# Changing an antibody Fv against a VapC family toxin

The target is a type II toxin-antitoxin system VapC family toxin from the Terrabacteria group.

Target sequence: MKLLLDTHSLIWFLSGDLRLSFPARQLIEDTNNERFVSIASLWEIAIKVSIGKLQLHRPFEELFSTNSSLTVLSC

Starting Fv, numbered sequentially along each chain: VH: EVQLVESGGGLVQPGGSLRLSCAASGFTYDYSYTHWVRQAPGKGLEWVASIYPSDGYTSYADSVKGRFTISADTSKNTAYLQMNSLRAEDTAVYYCARNLGYYMAYWGQGTLVTVSS VL: DIQMTQSPSSLSASVGDRVTITCRASQSIYKYLAWYQQKPGKAPKLLIYSASTLQSGVPSRFSGSRSGTDFTLTISSLQPEDFATYYCQQGLNLPLTFGQGTKVEIK

A model of the two together, with the target as the first chain:
């Protein structure tokens, strides 16, 4: 399945927001799905991590460069 | 290093009120849940309330709805639990905890609340 | 609401023993389960998240597994410092719920 992740959904998932539904969390976590994010969303997350507003289990750069099927949209 | 410090516990009569504080040091985590979890003497852990500080979304256990209010002041890196209409069964050590992702990775040392005549 | 049923409620074991604690969810929670260790007079400490992932700094003798709605915490070789009460917790939905706890006593 092809998923376009907006900034809020991605932040909800990474921050563990319990309002994000179980089916949505399963879709985001399924490595068989193609996941698309904008570069602007990645920069917003990177800023939040750098200023201490958001913490991740793994370094930010590892989440998006190793075991992820994420595709970054530059426009 | 992230540290959480609870304060405001004490002895209070039934029907009374207390306000607990949970001060965080280190980075502020606006995008993570803060929880209050209590443990009655000799008993297990019971979730009480949660707040997501970024937008102020709150949730409460049925046993405390209408009596307890959780809040946060992100400028002070502090969460609060206002406890009203206290009952003997509210006697417990109250922990604050903060999530990393979906799981409570950071815990304070707890503050004791005793509700007794 | 999701109930977490933990067993046994207590156990005694010798240093070096393999210890197994189980936790059953009342409905599917996928891998959204955590294990905590709590020593007397101390706050809980996160051991395992996402059913099987060790938290940073946790010794490798601890492991977690899932089979459907059944979750297992295993201590492969019990050490004296492992005397504690262990709790499972589902991280899927509010209200968040804990198992009743398992007290591990060292003989």
């Amino acid at each position: 399945m092809k998923l376009l992740l907006d900034t809020h959904s991605l932040i909800w998932f990474l921050s563990g927001d319990l309002r994000l539904s179980f089916p949505a969390r399963q879709l985001i976590e399924d490595t068989n799905n193609e996941r698309f994010v904008s570069i602007a969303s990645l920069w917003e997350i990177a800023i939040k991590v750098s200023i201490g507003k958001l913490q991740l289990h793994r370094p930010f750069e590892e989440l998006f460069s190793t075991n992820s099927s994420l595709t970054v949209l530059s426009c | 290093e992230v540290q959480l410090v609870e304060s405001g516990g004490g002895l209070v009569q039934p029907g009374g009120s207390l306000r607990l504080s949970c001060a965080a040091s280190g980075f502020t985590y606006d995008y993570s849940y803060t929880h209050w979890v209590r443990q009655a003497p000799g008993k297990g852990l019971e979730w009480v309330a949660s707040i997501y500080p970024s937008d102020g979304y709150t949730s409460y256990a049925d046993s405390v709805k209408g009596r307890f209010t959780i809040s946060a002041d992100t400028s002070k890196n502090t969460a609060y639990l206002q406890m009203n209409s206290l009952r003997a069964e509210d006697t417990a050590v109250y922990y604050c905890a903060r999530n990393l992702g979906y799981y409570m990775a950071y815990w304070g040392q707890g503050t004791l609340v005793t509700v007794s005549s | 609401d999701i109930q977490m049923t933990q067993s046994p409620s207590s156990l005694s074991a010798s240093v070096g023993d393999r210890v197994t604690i189980t936790c059953r969810a009342s409905q599917s929670i996928y891998k959204y389960l955590a294990w905590y260790q709590q020593k007397p007079g101390k706050a809980p400490k996160l051991l395992i998240y996402s059913a099987s992932t060790l938290q940073s700094g946790v010794p490798s003798r601890f492991s977690g597994s899932r089979s459907g709605t059944d979750f297992t915490l295993t201590i492969s070789s019990l050490q004296p410092e492992d005397f504690a009460t262990y709790y499972c917790q589902q991280g899927l939905n509010l209200p968040l719920t804990f198992g009743q706890g398992t007290k591990v006593e060292i003989k």

All complexes described here were modeled, so the structures and binding outcomes are predictions, not measurements.

## Trial 1: VL L92Y and P95K

VL Leu92 lay against the target's Phe22 and hydrogen-bonded through its backbone to Arg25, while VL Pro95 made no lasting contact. With tyrosine and lysine in their places, predicted binding was weaker. Tyr92 kept Phe22 but lost the hydrogen bond. Either the bulkier ring or the missing proline may have disturbed the loop.

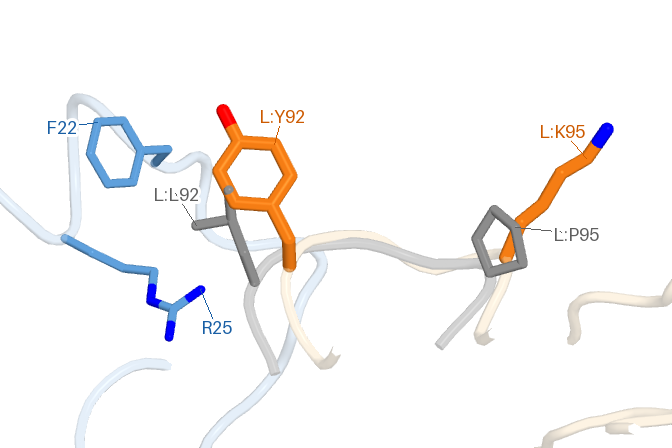
VL L92Y and P95K near the target's Phe22 and Arg25, with old side chains gray, new ones orange and target residues blue. The close-ups each come from a single predicted structure, whose polar contacts are dashed; a bond that most other predictions lack is treated as absent in the text.

## Trial 2: VH Y33R and VL S28Y

VH Tyr33 covered the target's Gly16 to Leu18, hydrogen-bonding to Asp17 and the Leu18 backbone. VL Ser28 grazed Phe22. The variant ranked worse, and its placement was too uncertain to read contacts from.

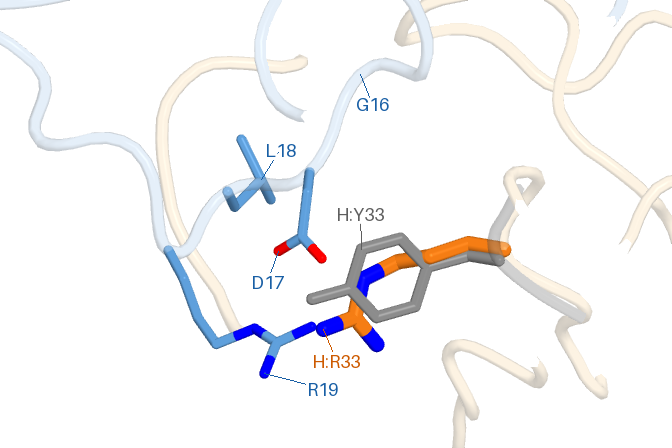
VH Y33R beside target residues Gly16 to Arg19.

## Trial 3: VH Y52W and VL L92G

VH Tyr52 touched the target's Ser15 and Asp17, hydrogen-bonding to the serine; VL Leu92 still rested on Phe22. Predicted affinity was higher, and both changes entered the baseline.

Trp52 gave up that hydrogen bond but spread across Ser15, Gly16 and Asp17, where a broad ring may fit well. Gly92 left Phe22 yet kept the backbone bond to Arg25. VH Tyr102 gained a bond to the target's Phe13 backbone, while VH Tyr33 lost its bond to Asp17. Neither change was tested alone.

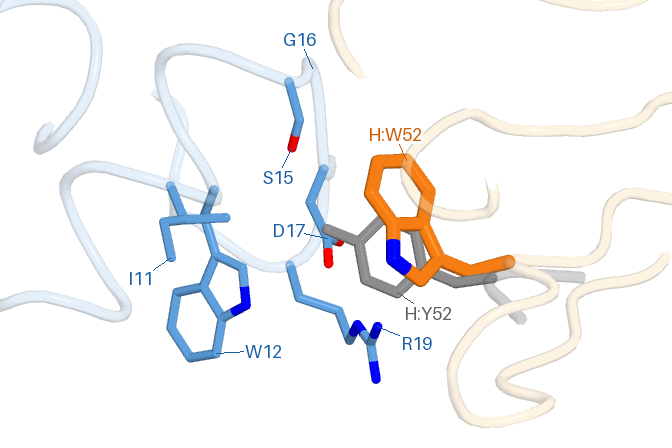
VH Y52W with the target's Ser15, Gly16, Asp17 and their neighbors.

## Trial 4: VL Y30F and T53S

VL Tyr30 contacted the target's Phe22, Gln26 and Glu29, whereas VL Thr53 had no steady partner. The pair brought a predicted gain and was carried forward. Phe30 retained Phe22 and Glu29, and Ser53 brushed the target's Arg58. The hydroxyl at 30 seemed dispensable, but the contacts did not explain the gain.

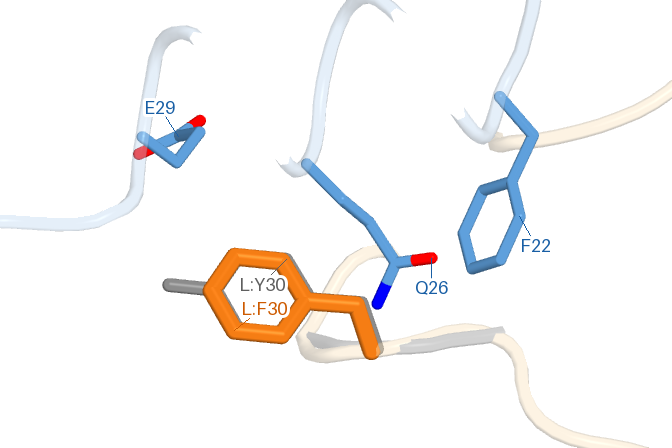
VL Y30F facing the target's Phe22, Gln26 and Glu29.

## Trial 5: VH L100Y and VL G92L

VH Leu100 sat against the target's Gln55 and His57, and VL Gly92 bonded to Arg25. This design was expected to be a much weaker binder. No reliable pose emerged. Since the starting design accommodated Leu92, crowding by Tyr100 was the likelier cause, though unproven.

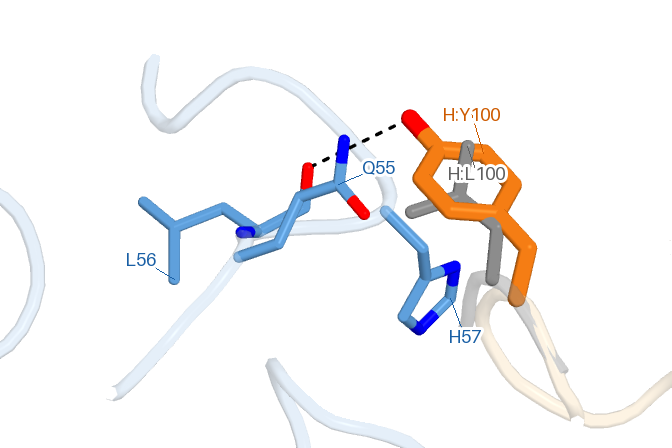
VH L100Y beside the target's Gln55, Leu56 and His57.

## Trial 6: VH Y33N and Y106K

VH Tyr33 lay on the target's Asp17 and Leu18 and bonded to the Leu18 backbone; VH Tyr106 just reached Gln55. Predicted affinity was far lower.

Asn33 only skimmed Ser15 and Gly16, and Lys106 found no partner. The Fv shifted, breaking the backbone bond from VH Asp30 to the target's Lys53 and bringing VH Asp55 near the like-charged Asp17. Asparagine may have been too short to replace the ring.

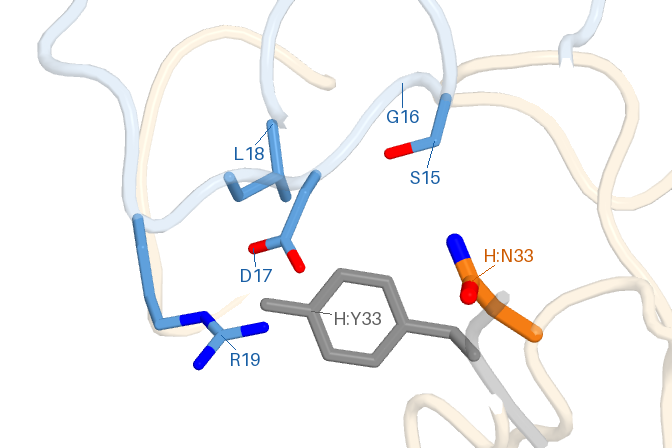
VH Y33N near target residues Ser15 to Arg19.

## Trial 7: VH Y29K and Y31F

VH Tyr29 ran along the target's Gly52 to Gln55, hydrogen-bonding to Gln55. VH Tyr31 nestled among Ile11, Lys48, Lys53 and Leu54, bonding to Lys48 and the Lys53 backbone. The result was a large predicted loss.

Lys29 hardly reached Gly52, Phe31 moved to Leu54 and Gln55, and VH Asp30 lost its salt bridge and backbone bond to Lys53. A positive charge beside the target's lysines may have helped dislodge CDR-H1.

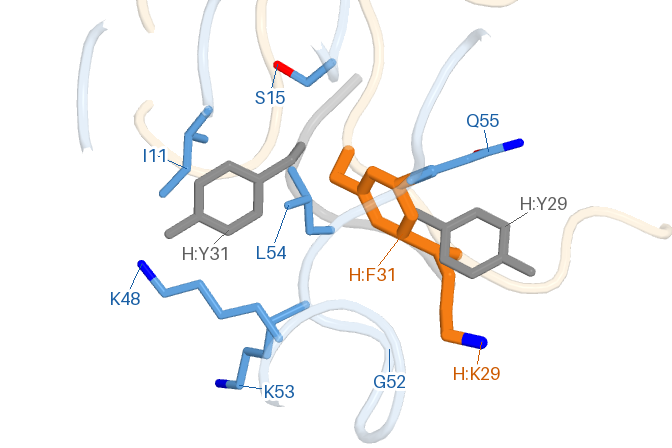
VH Y29K and Y31F near the target's Ile11, Lys48 and Gly52 to Gln55.

## Trial 8: VH P53L

VH Pro53, in CDR-H2, had no stable contact with the target. Leucine ranked better and joined the baseline. It made no steady contact either, but VH Tyr29 traded its hydrogen bond to the target's Gln55 for a backbone bond to Gly52. The benefit was probably indirect, perhaps through the way the loops settled.

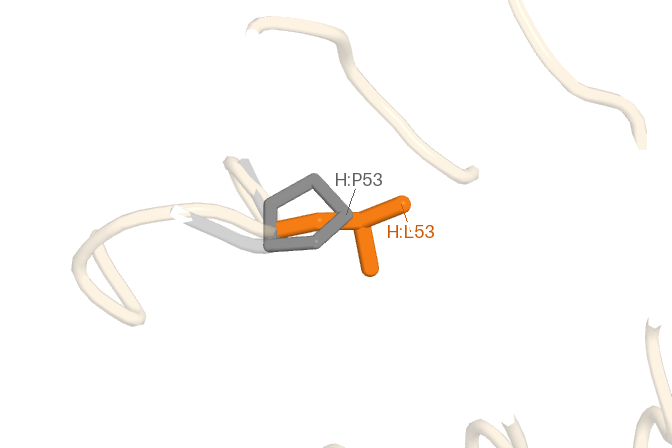
VH P53L, with no target residue close enough to draw.

## Trial 9: VH Y29F

VH Tyr29 now paired with the target's Gly52 backbone and leaned on Lys53, Leu54 and Gln55. Without its hydroxyl, predicted binding was weaker. Phe29 kept all those contacts, leaving the preference for tyrosine unexplained.

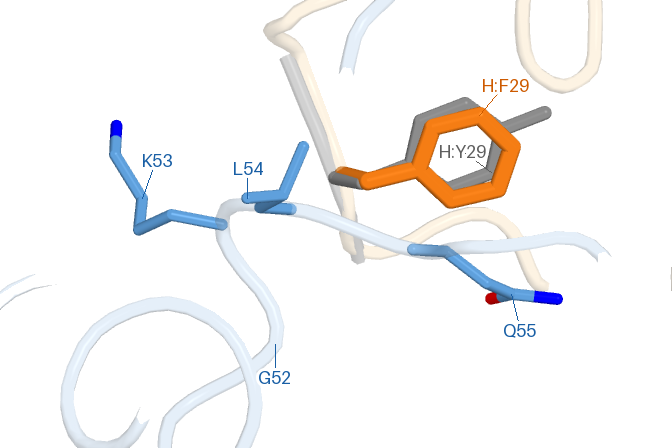
VH Y29F along target residues Gly52 to Gln55.

## Trial 10: VH Y29F and Y33S

The same change at VH Tyr29 came with serine for VH Tyr33, which touched the target's Leu18 and bonded to its backbone. The combination ranked worse. Phe29 again held its contacts, while Ser33 lost Leu18, presumably for lack of reach. Because Y29F was unfavorable alone, serine's share was unclear.

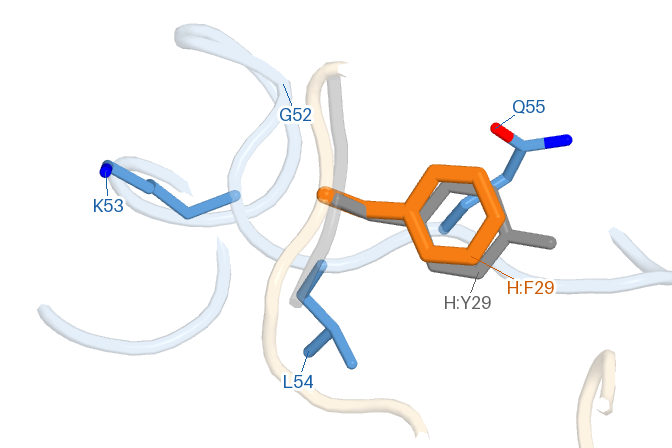
VH Y29F with target residues Gly52 to Gln55.

## Trial 11: VH L100V

VH Leu100 touched the target's Gln55, Leu56 and His57, with a backbone bond to His57. Predicted affinity was about the same with valine, and the baseline stayed. Val100 preserved these interactions and VH Tyr103 settled against His57, suggesting that a smaller aliphatic side chain sufficed.

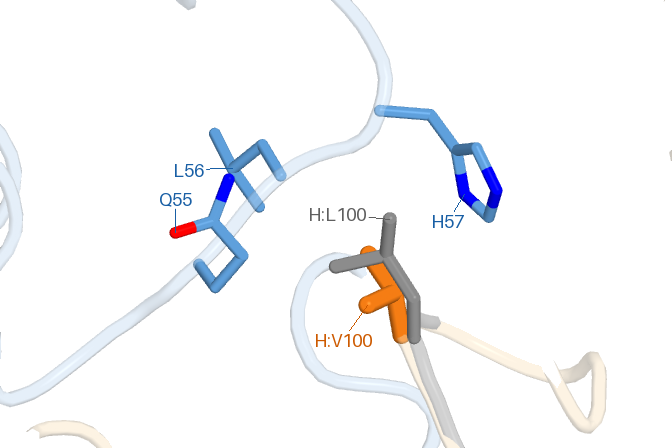
VH L100V against the target's Gln55, Leu56 and His57.

## Trial 12: VL K31R and L96Q

VL Lys31 formed a salt bridge with the target's Glu29, and VL Leu96 lightly touched Leu18. The variant ranked about level and was not adopted. Arg31 only grazed Glu29, and Gln96 stayed marginal at Leu18, so the salt bridge may have contributed little.

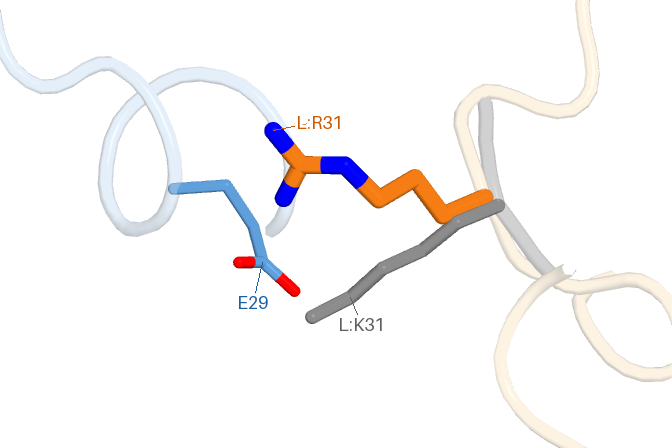
VL K31R near the target's Glu29.

## Trial 13: VH G101L and VL G92K

VH Gly101 brushed the target's Ser15, Gly16 and His57, while VL Gly92 held Arg25 through its backbone. Predicted binding was much weaker.

Leu101 met His57, and Lys92 added Phe22 while keeping Arg25. However, VH Leu100 and Tyr102 lost their bonds to the target's His57 and Phe13. A side chain at 101 may have pushed CDR-H3 out of position.

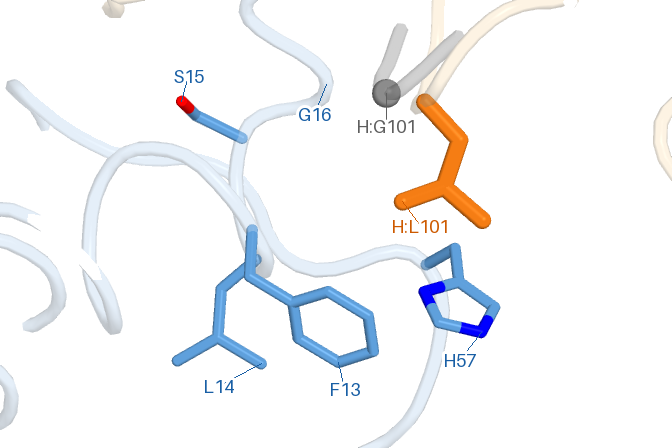
VH G101L among the target's Phe13 to Gly16 and His57.

## Trial 14: VH Y31F and Y103K

VH Tyr31 contacted the target's Ile11, Lys48 and Lys53; VH Tyr103 skimmed His57. The changes gave a predicted loss. Phe31 kept its partners and added Ser15 and Leu54, but Lys103 made no lasting contact, and VH Leu100 lost Leu56 and its bond to His57. Tyr103 may have supported CDR-H3, though the missing hydroxyl at 31 could also have mattered.

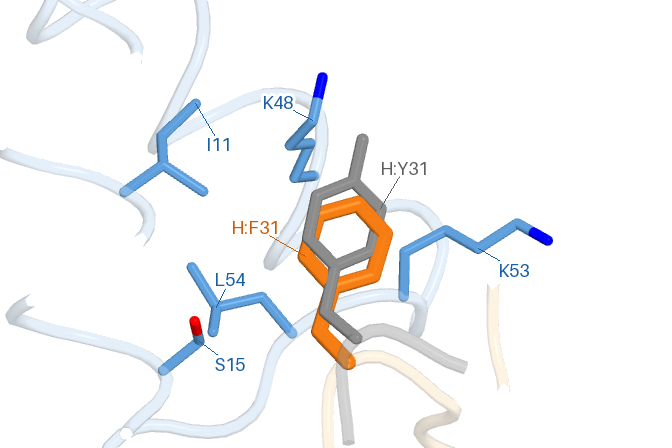
VH Y31F amid the target's Ile11, Ser15, Lys48, Lys53 and Leu54.

## Trial 15: VH G101A and VL F30G

VH Gly101 lay close to the target's Ser15, Gly16 and His57, and VL Phe30 rested on Phe22 and Glu29. This pair ranked far worse. Ala101 kept the light contacts, but VH Leu100 again lost its His57 bond, and Gly30 scarcely touched Phe22. Both a cramped CDR-H3 and the missing ring were plausible causes.

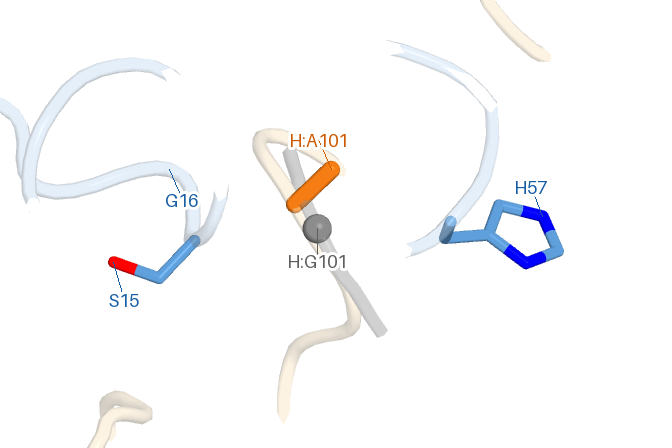
VH G101A near the target's Ser15, Gly16 and His57.

## Trial 16: VH Y29Q and VL S28F

VH Tyr29 spanned the target's Gly52 to Gln55, and VL Ser28 brushed Phe22 and Gln26. Predicted affinity was lower. Gln29 gained a bond to the Gln55 backbone but stopped packing against Leu54 and Gln55, while Phe28 made fuller contact with Phe22 and Gln26. Losing the tyrosine may have outweighed these additions.

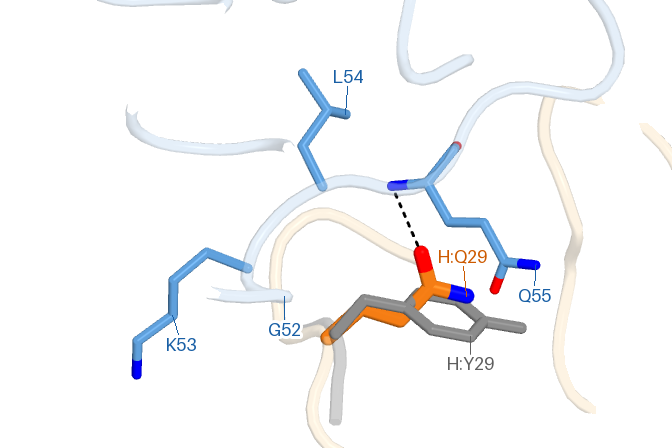
VH Y29Q along target residues Gly52 to Gln55.

## Trial 17: VH Y31A and G101H

VH Tyr31 sat among the target's Ile11, Lys48 and Lys53, with VH Gly101 near Ser15, Gly16 and His57. The design was expected to be a far weaker binder.

His101 bonded to His57 and the Phe13 backbone and touched Leu14. Ala31, however, only grazed Ser15 and Lys53, and VH Asp30 lost its backbone bond to Lys53. The new contacts apparently could not offset a loosened CDR-H1, and histidine's bulk may itself have hurt.

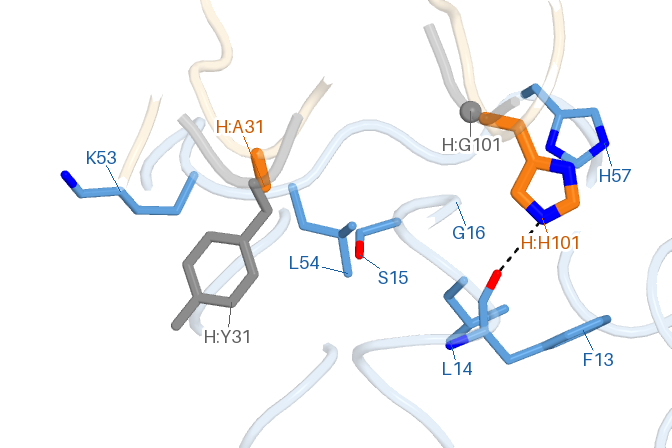
VH Y31A and G101H near the target's Phe13 to Gly16, Lys53, Leu54 and His57.

## The best design and what the target wants

The best design came from trial 8 and carried VH Y52W and P53L with VL Y30F, T53S and L92G. It ranked far better than the start, with moderate confidence in its modeled interface.

Final sequence: VH: EVQLVESGGGLVQPGGSLRLSCAASGFTYDYSYTHWVRQAPGKGLEWVASIWLSDGYTSYADSVKGRFTISADTSKNTAYLQMNSLRAEDTAVYYCARNLGYYMAYWGQGTLVTVSS VL: DIQMTQSPSSLSASVGDRVTITCRASQSIFKYLAWYQQKPGKAPKLLIYSASSLQSGVPSRFSGSRSGTDFTLTISSLQPEDFATYYCQQGGNLPLTFGQGTKVEIK

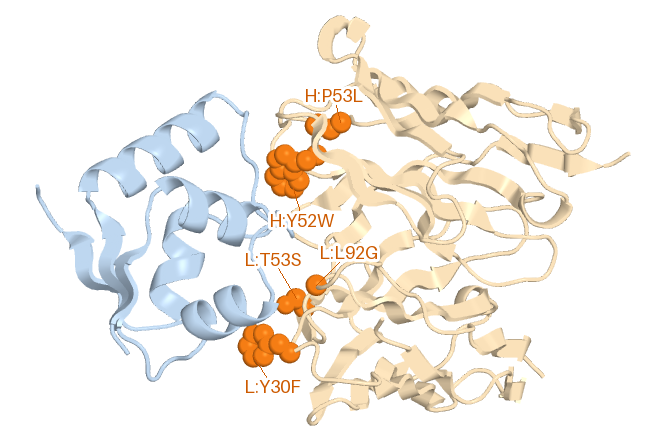
The final complex, with the target pale blue, the Fv pale orange and changed side chains as orange spheres.

The predictions favor a CDR-H1 that pairs backbones with the target's Gly52 and Lys53, using tyrosines at VH 29 and 31 and VH Asp30 for a salt bridge to Lys53. Across the target's Ser15 to Leu18, they favor broad rings: VH Tyr33, Trp52 and Tyr102. VH Asp55 and Tyr57, never varied, met the target's Arg19. Leucine was preferred to proline at VH 53, despite lying off the interface.

Near the target's His57, the models favor leucine or valine at VH 100, followed by glycine. The helix bearing Phe22, Arg25 and Glu29 appears to suit aromatics at VL 30 and 32, with glycine at VL 92 offering its backbone to Arg25.

The predictions argue against replacing the CDR-H1 tyrosines, adding a side chain at VH 101, or putting bulk at VH 100 or VL 92. Most of that evidence came from paired changes, with only VH Y29F shown to be unfavorable alone.